The target, a Streptomyces transcobalamin-like C-terminal domain-containing protein: MAGVLLLPLALGAAPPVGAEGSTAAVRVAVTGGSYTASVGLVRTGPRTLFGGFYCAADGISPTPLTALVDADEIYGLGGVQARWDTATQDYVVTEIHGDAASGTKKWNAYVNEKKITKGPCHTAIKGGDKVRWTLE

The starting design, a 71-residue minibinder: MSAAERAEIARQRAEFIKAVAGMSEEEVDDLLLELLNKYGDAFFDMLGQEGFDALPKRQQKALKAWLRKSR

Folding the sequences together gives this model.
């Protein structure tokens, strides 16, 4: 009964500030029409997405979009489609799990319940973050 | 790694295994997330085969996927 998780408790005062920019372990959730998914362990880092553009915040950090694509590859979330928008120099997610964006609904990303204000490849995430993609 | 470090890791592994047995899957997810972010791939040496085998199957799958993406 005295078995205490000493490692996590000793380190629980603040997340360690590790080297940002290569990989992080994050949570990912998706809420589409009637589709929902939540996965608790996603290793993610900067990478080229969709055979197209490199996705990294400030060139070094994982992003909500790298987390989504990595989650899909690991767990099978039904597929992620995006287009590159030359005006913003970022991706726009057009479809997750067959739920397509339309003129009235868009796929938006949230980090720790705050809607991102930069694009999906320009928003840094870090270890422990909760990434949510919502069709709304 | 020294013999003293191995012994301490084995002791911590035994405590980890006992603690995980009492946790929900969500609690195990939270713990693994913290440890992976703290220790990165070194966590796997600390966990060992015995610690890995003690995890629920869902978390075992997640850790295997983590290792597939290691570089």
């Amino acid at each position: 009964m005295a078995g205490v998780l000493l490692l996590p408790l000793a380190l629980g005062a603040a997340p360690p500030v590790g080297a940002e920019g290569s990989t992080a372990a994050v949570r990912v959730a998706v809420t589409g029409g009637s589709y929902t998914a939540s996965v608790g362990l996603v290793r993610t880092g900067p990478r080229t997405l969709f055979g197209g553009f490199y996705c990294a915040a400030d060139g070094i950090s994982p992003t909500p979009l790298t987390a989504l694509v990595d989650a899909d590859e690991i767990y099978g979330l039904g597929g992620v489609q995006a287009r590159w928008d030359t005006a913003t120099q970022d991706y726009v997610v057009t479809e997750i799990h067959g739920d397509a964006a339309s003129g009235t609904k868009k796929w938006n990303a949230y980090v720790n319940e705050k809607k991102i204000t930069k694009g999906p490849c320009h928003t840094a995430i870090k270890g422990g973050d909760k990434v949510r993609w919502t069709l709304e | 790694m020294s013999a003293a470090e191995r012994a301490e890791i084995a002791r911590q592994r035994a405590e980890f295994i006992k603690a995980v047995a009492g946790m929900s899957e969500e609690e195990v997810d939270d713990l693994l997330l913290e440890l992976l972010n703290k220790y990165g791939d070194a966590f796997f040496d600390m966990l060992g085969q015995e610690g890995f085998d003690a995890l629920p199957k869902r978390q075992q799958k997640a850790l295997k996927a983590w290792l597939r993406k290691s570089r």

The site centres on the target's strand residues A24 to R27, with L41, R43 and G127 nearby. It extends to a helix bearing D70 and I74, and to a leucine-rich stretch near the N-terminus. Every structure and binding effect described here is a computational prediction, not a measurement.

Each variant makes replacements in the binder and is compared with the baseline, the best design up to that point.

## Variant 1: A65E

Is the A65E variant predicted to be a stronger binder than the baseline, or a weaker one?

Result: Neither; they are predicted to bind equivalently. In the binder's fifth helix, alanine and glutamate both rest against the target's I74. The added charge finds no partner, and A65 stays.

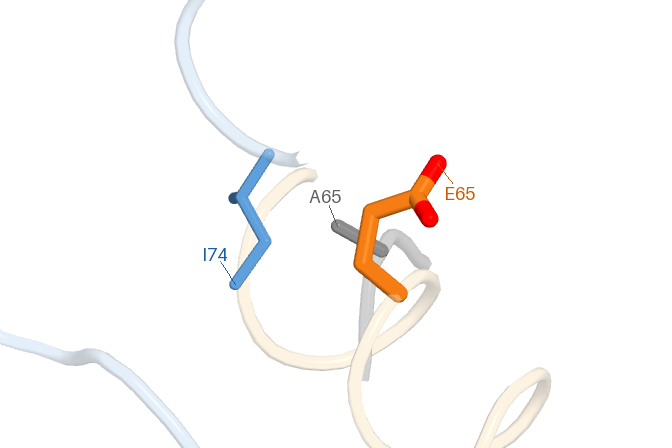
A65E beside the target's I74, with the old side chain gray, the new one orange and target residues blue. Dashes in these pictures mark polar contacts in a single prediction; the text goes by what most predictions agree on, which may be fewer bonds.

## Variant 2: N37D

Is the N37D variant expected to bind worse than the baseline?

Result: Yes, worse. N37, in the binder's second helix, hydrogen-bonds to the backbone of the target's A25 and lies against A25 and G127. With aspartate, no reliable binding pose emerges. Aspartate has a similar shape but is charged and lacks the amide's hydrogen-bond donor, which may explain the loss.

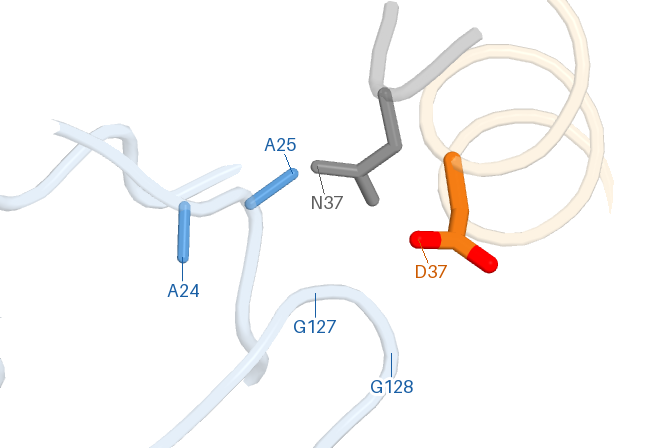
N37D with the target's A24, A25, G127 and G128.

## Variant 3: D30L and N37L

In predicted binding, is the D30L, N37L variant an improvement or a regression?

Result: A regression. Leucine can make neither D30's salt bridge to the target's R27 nor N37's hydrogen bond to the target's backbone. The pose becomes uncertain, and either replacement could be responsible.

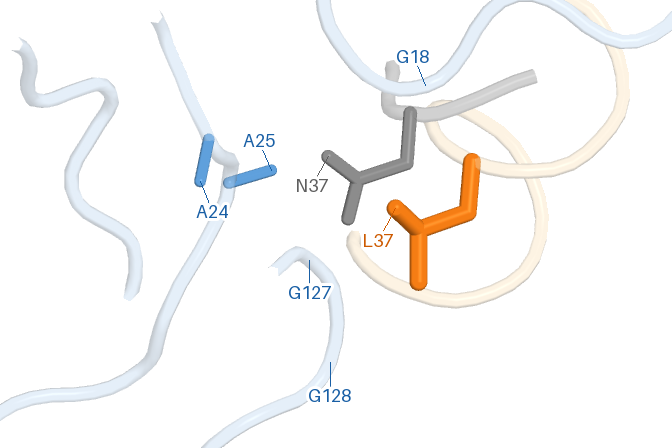
N37L with the target's A24, A25, G127 and G128.

## Variant 4: L33F

Which better describes the modelled L33F variant: a stronger binder or a weaker one?

Result: A weaker one. L33, in the binder's second helix, nestles among the target's A25, V26, R27, L41 and G128. Phenylalanine leaves the binder without a dependable pose, perhaps because its ring is too bulky for this spot.

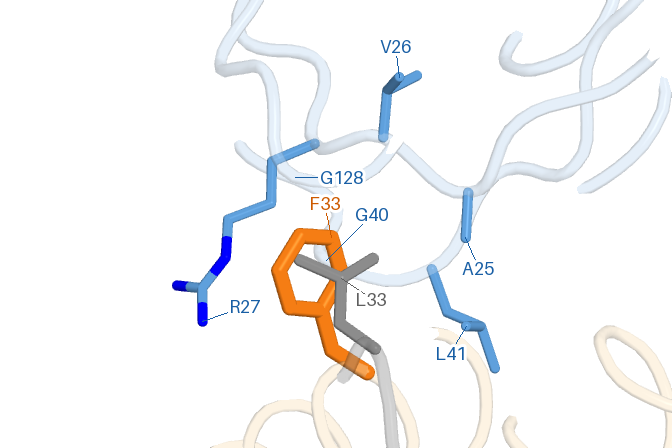
L33F among the target's A25, V26, R27, L41 and G128.

## Variant 5: N37D and M46F

Is the N37D, M46F variant computed to be worse at binding?

Result: Yes, worse. It alters both the hydrogen-bonding N37 and the third helix's M46, which touches the target's L7. The model cannot place it reliably. N37D is harmful alone, so phenylalanine's own effect remains unknown.

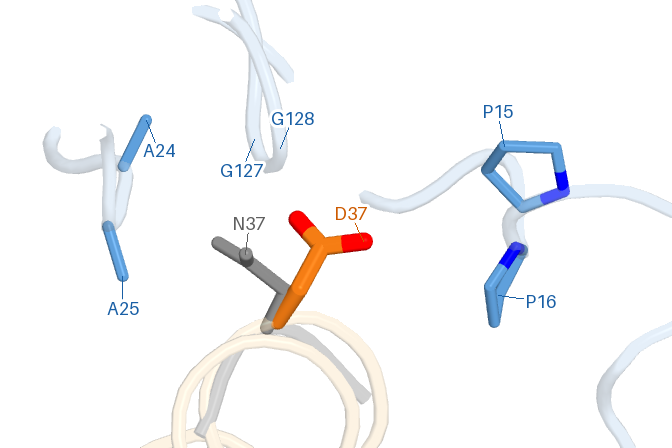
N37D near the target's A24, A25 and G127, with the variant laid onto the earlier design's pose.

## Variant 6: E15N

Does E15N bring an improvement or a regression in predicted binding?

Result: Neither; it performs on par. E15, in the binder's first helix, only grazes the target's V4 and L6. Asparagine makes no lasting contact and the pose shifts, but E15 seems to offer little to lose.

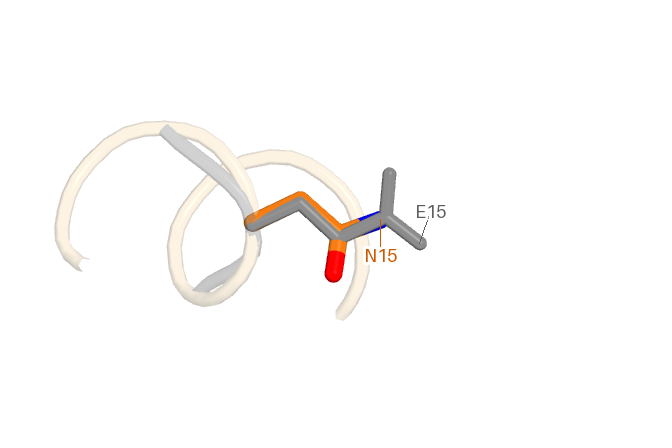
E15N, with the old binder laid onto the new pose and no target residue close enough to draw.

## Variant 7: L33K and E34K

Should the L33K, E34K variant bind more strongly or more weakly, according to the prediction?

Result: Far more weakly, and no trustworthy pose remains. Lysine at 33 brings positive charge to a largely nonpolar patch beside the target's R27. That is a plausible cause, since the binder's E34 has no regular target contact, but the two replacements are not separated.

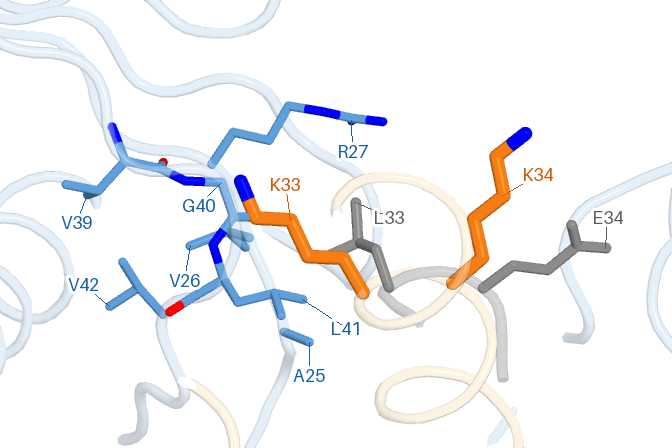
L33K and E34K near the target's A25, R27 and L41, with the variant laid onto the earlier design's pose.

## Variant 8: K69T

Is the K69T variant predicted to be worse at binding?

Result: No, they are comparable. K69, in the binder's C-terminal loop, forms salt bridges with the target's D70 and E73 and touches I74, but sits near the like-charged R47. Threonine merely brushes the target's R43, and the binder's Q12 leaves the target's L7. Lost attraction and relieved repulsion may roughly cancel.

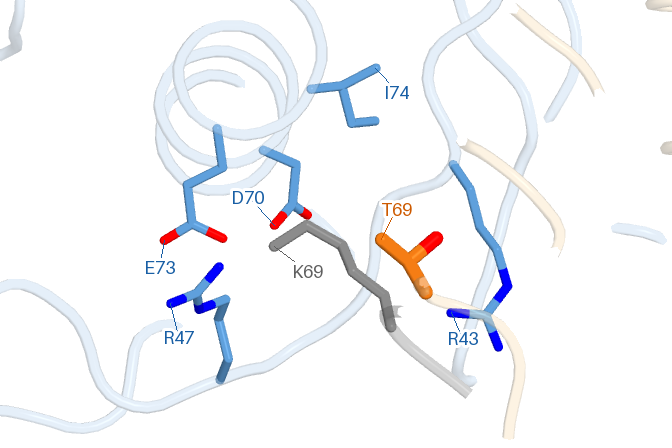
K69T with the target's R43, R47, D70, E73 and I74.

## Variant 9: E15A

For modelled binding, is the E15A variant an improvement or a regression?

Result: Neither; it matches the baseline. Alanine gives up the faint contact with the target's V4 and L6, while the binder's Q12 moves from the target's L7 to L9. As with asparagine, little seems to depend on this side chain.

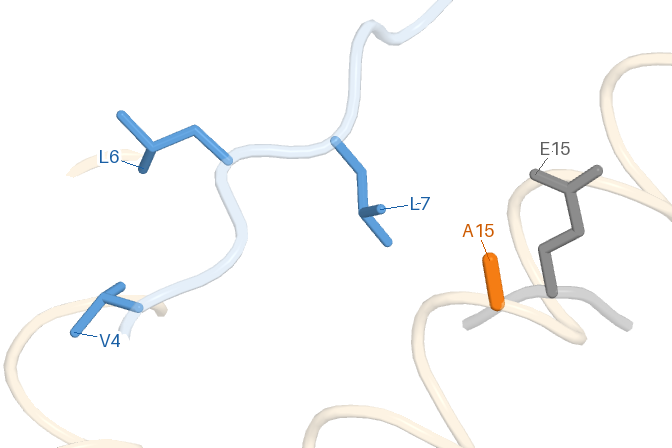
E15A near the target's V4, L6 and L7.

## Variant 10: E34Q

Is the E34Q variant expected to be a stronger binder or a weaker one?

Result: Neither; predicted binding is equivalent. The binder's E34 makes no persistent target contact, and glutamine only skims the target's L6. The negative charge appears dispensable, which points toward L33K as the likelier problem in variant 7.

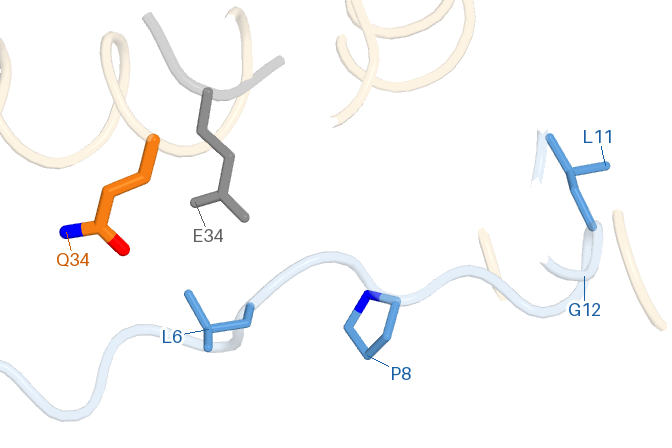
E34Q near the target's L6, P8 and L11.

## Variant 11: N37F

Is predicted binding worse for the N37F variant?

Result: Yes, far worse, with no convincing pose. Phenylalanine cannot hydrogen-bond to the backbone of the target's A25, and it may crowd G127. Together with aspartate and leucine, it suggests that this position needs a small, neutral, polar side chain.

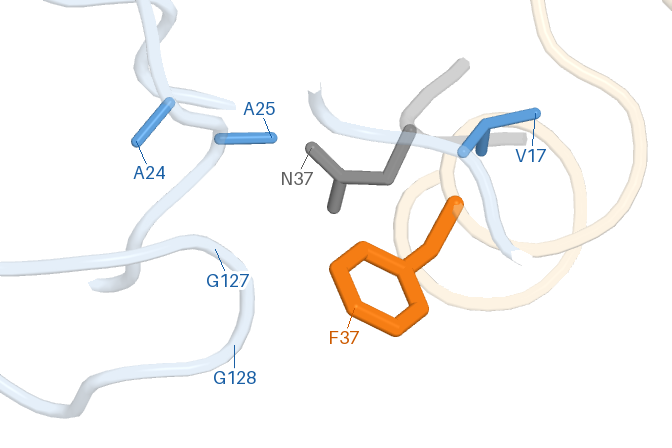
N37F with the target's A24, A25, G127 and G128.

## Variant 12: L33V

In terms of computed binding, is the L33V variant an improvement or a regression?

Result: An improvement, and it becomes the baseline. Valine keeps leucine's contacts with the target's A25, R27 and L41 but lets go of V26 and G128. Elsewhere, the binder's R58 gains a hydrogen bond to the target's V39 backbone and a contact with Y75. A compact nonpolar residue may let the helix seat better, consistent with the setbacks for phenylalanine and lysine.

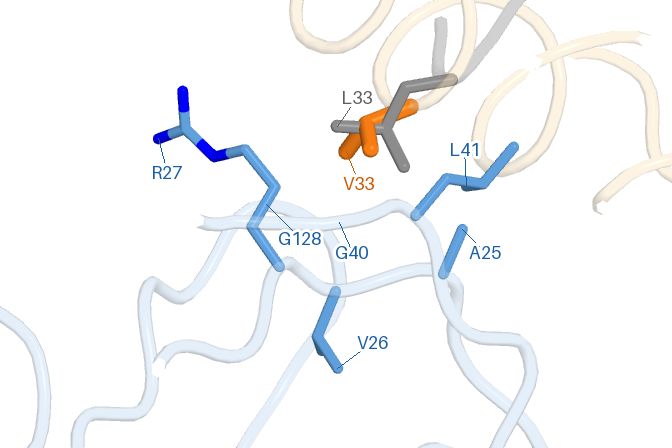
L33V among the target's A25, V26, R27, L41 and G128.

## Variant 13: E26D

Which describes the E26D variant in the prediction: stronger than the baseline, or weaker?

Result: Stronger, so it is carried forward. E26, in the binder's second helix, has no stable target contact, whereas D26 forms a salt bridge and a backbone hydrogen bond with the target's R27. The shorter side chain seems to place its charge better. The gain comes even though the binder's R58 loses its bond to the target's V39 and approaches the like-charged R27.

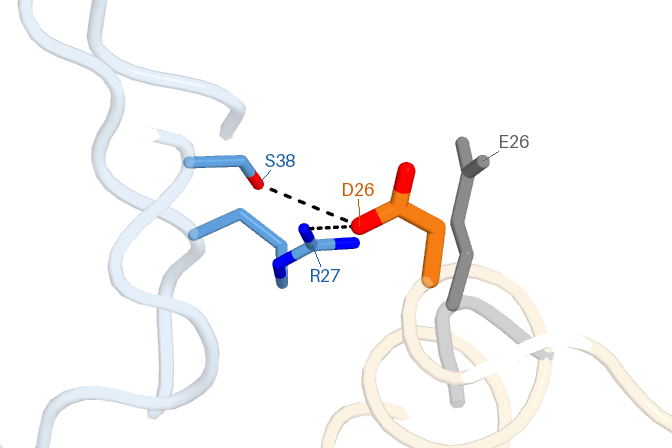
E26D with the target's R27 and S38.

## Variant 14: V28I

Is the V28I variant modelled as worse at binding?

Result: No, it is better, and joins the baseline. Neither residue at this second-helix position consistently touches the target, and the binder's L35 loses contact with the target's L6. The contacts do not explain the gain.

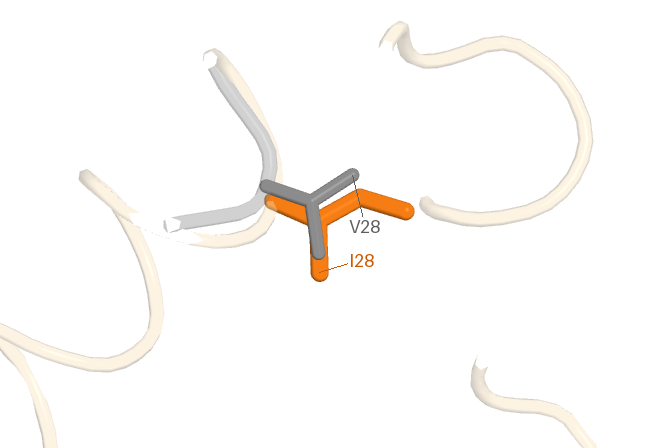
V28I, with no target residue close enough to draw.

## Variant 15: R71Q

Is the R71Q variant a predicted improvement or a regression in binding?

Result: Neither; it performs on par. At the binder's last position, neither arginine nor glutamine holds on to the target. R71 stays.

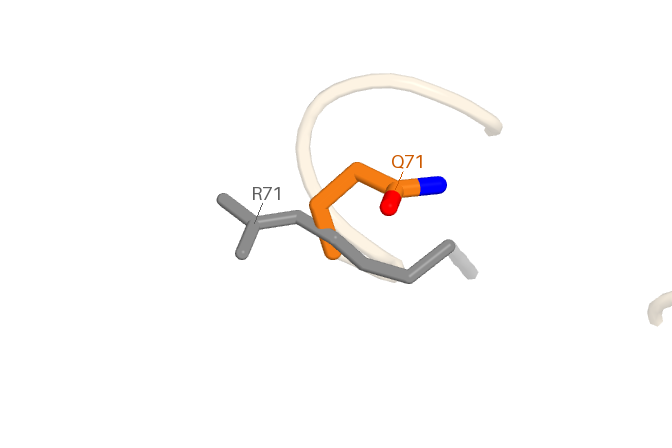
R71Q, with no target residue near enough to be shown.

## Variant 16: K64R and K69Y

Is the K64R, K69Y variant computed to be a stronger binder or a weaker one?

Result: A stronger one, and both replacements are kept. In the baseline, K69 touches the target's R43 and pairs with D70, still close to R47. Y69 lies against the target's T23, R43, T44 and D70, and hydrogen-bonds to D70 and the G45 backbone. The pose shifts: the binder's M46 meets the target's L6, while its Y39 leaves L9 and its S70 loses a hydrogen bond to R43.

Tyrosine offers a broad, uncharged surface that threonine lacks, and position 64, in the fifth helix, has no steady target contact either way. Tyrosine is thus the likelier contributor, though neither replacement is tested alone.

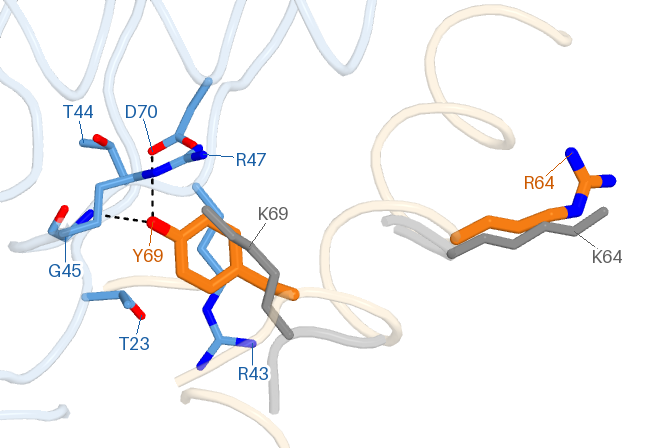
K69Y and K64R, with the target's T23, R43, T44, G45, R47 and D70.

## Variant 17: D26I

Is the D26I variant expected to bind worse than the baseline?

Result: Yes, worse, so D26 stays. Isoleucine trades the salt bridge with the target's R27 for a glancing touch. The pose shifts, and the binder's D30 and W66 lose the target's K130 and L41, respectively. The binder's R58 moves away from R27 and onto the target's Y75, apparently without compensating. A short acidic side chain seems to suit position 26.

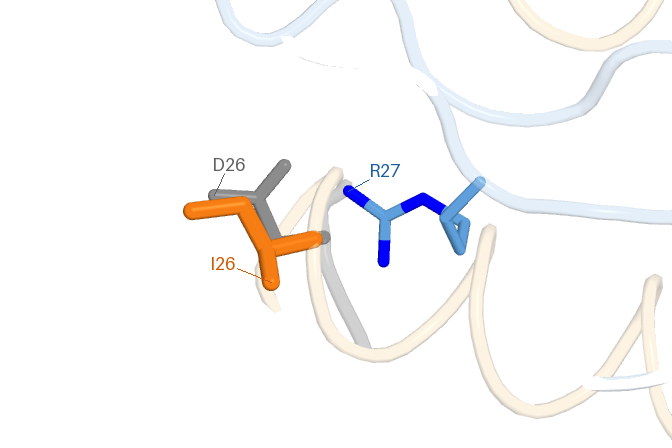
D26I beside the target's R27.

## What the target favors

The best design overall is variant 16, carrying E26D, V28I, L33V, K64R and K69Y. Its predicted binding is far better than the starting design's, and its interface is modelled with confidence.

Its sequence: MSAAERAEIARQRAEFIKAVAGMSEDEIDDLLVELLNKYGDAFFDMLGQEGFDALPKRQQKALRAWLRYSR

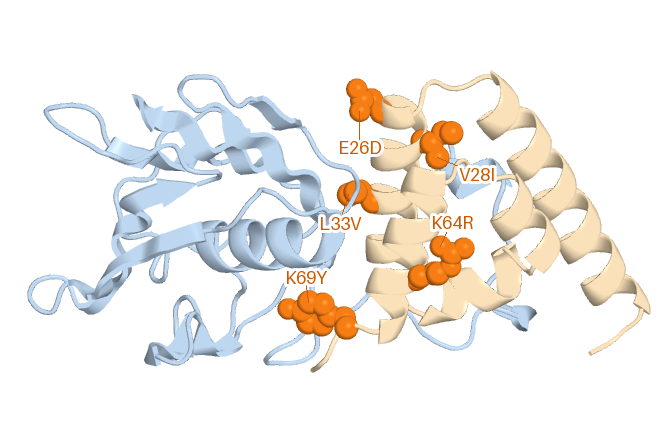
The whole final complex, with the target pale blue, the binder pale orange and side chains that differ from the start as orange spheres.

The predictions favor a second helix that presents asparagine at 37 to the target's A25 backbone and a compact nonpolar residue at 33 to A25, R27 and L41. They also favor aspartate at 26, which joins the binder's D29 and D30 around the target's R27. The binder's L36, A62 and W66 cover the target's L41, although no variant tests them.

At the binder's far end, the favored pairing is R64 with Y69, whose ring and hydroxyl engage the target around R43 and D70. Isoleucine is preferred at 28 for no visible reason, while positions 15, 34, 65 and 71 tolerate the single replacements tried.

The predictions argue against aspartate or hydrophobic residues at 37, a bulky ring or probably a positive charge at 33, and trading the aspartate at 26 for a nonpolar side chain.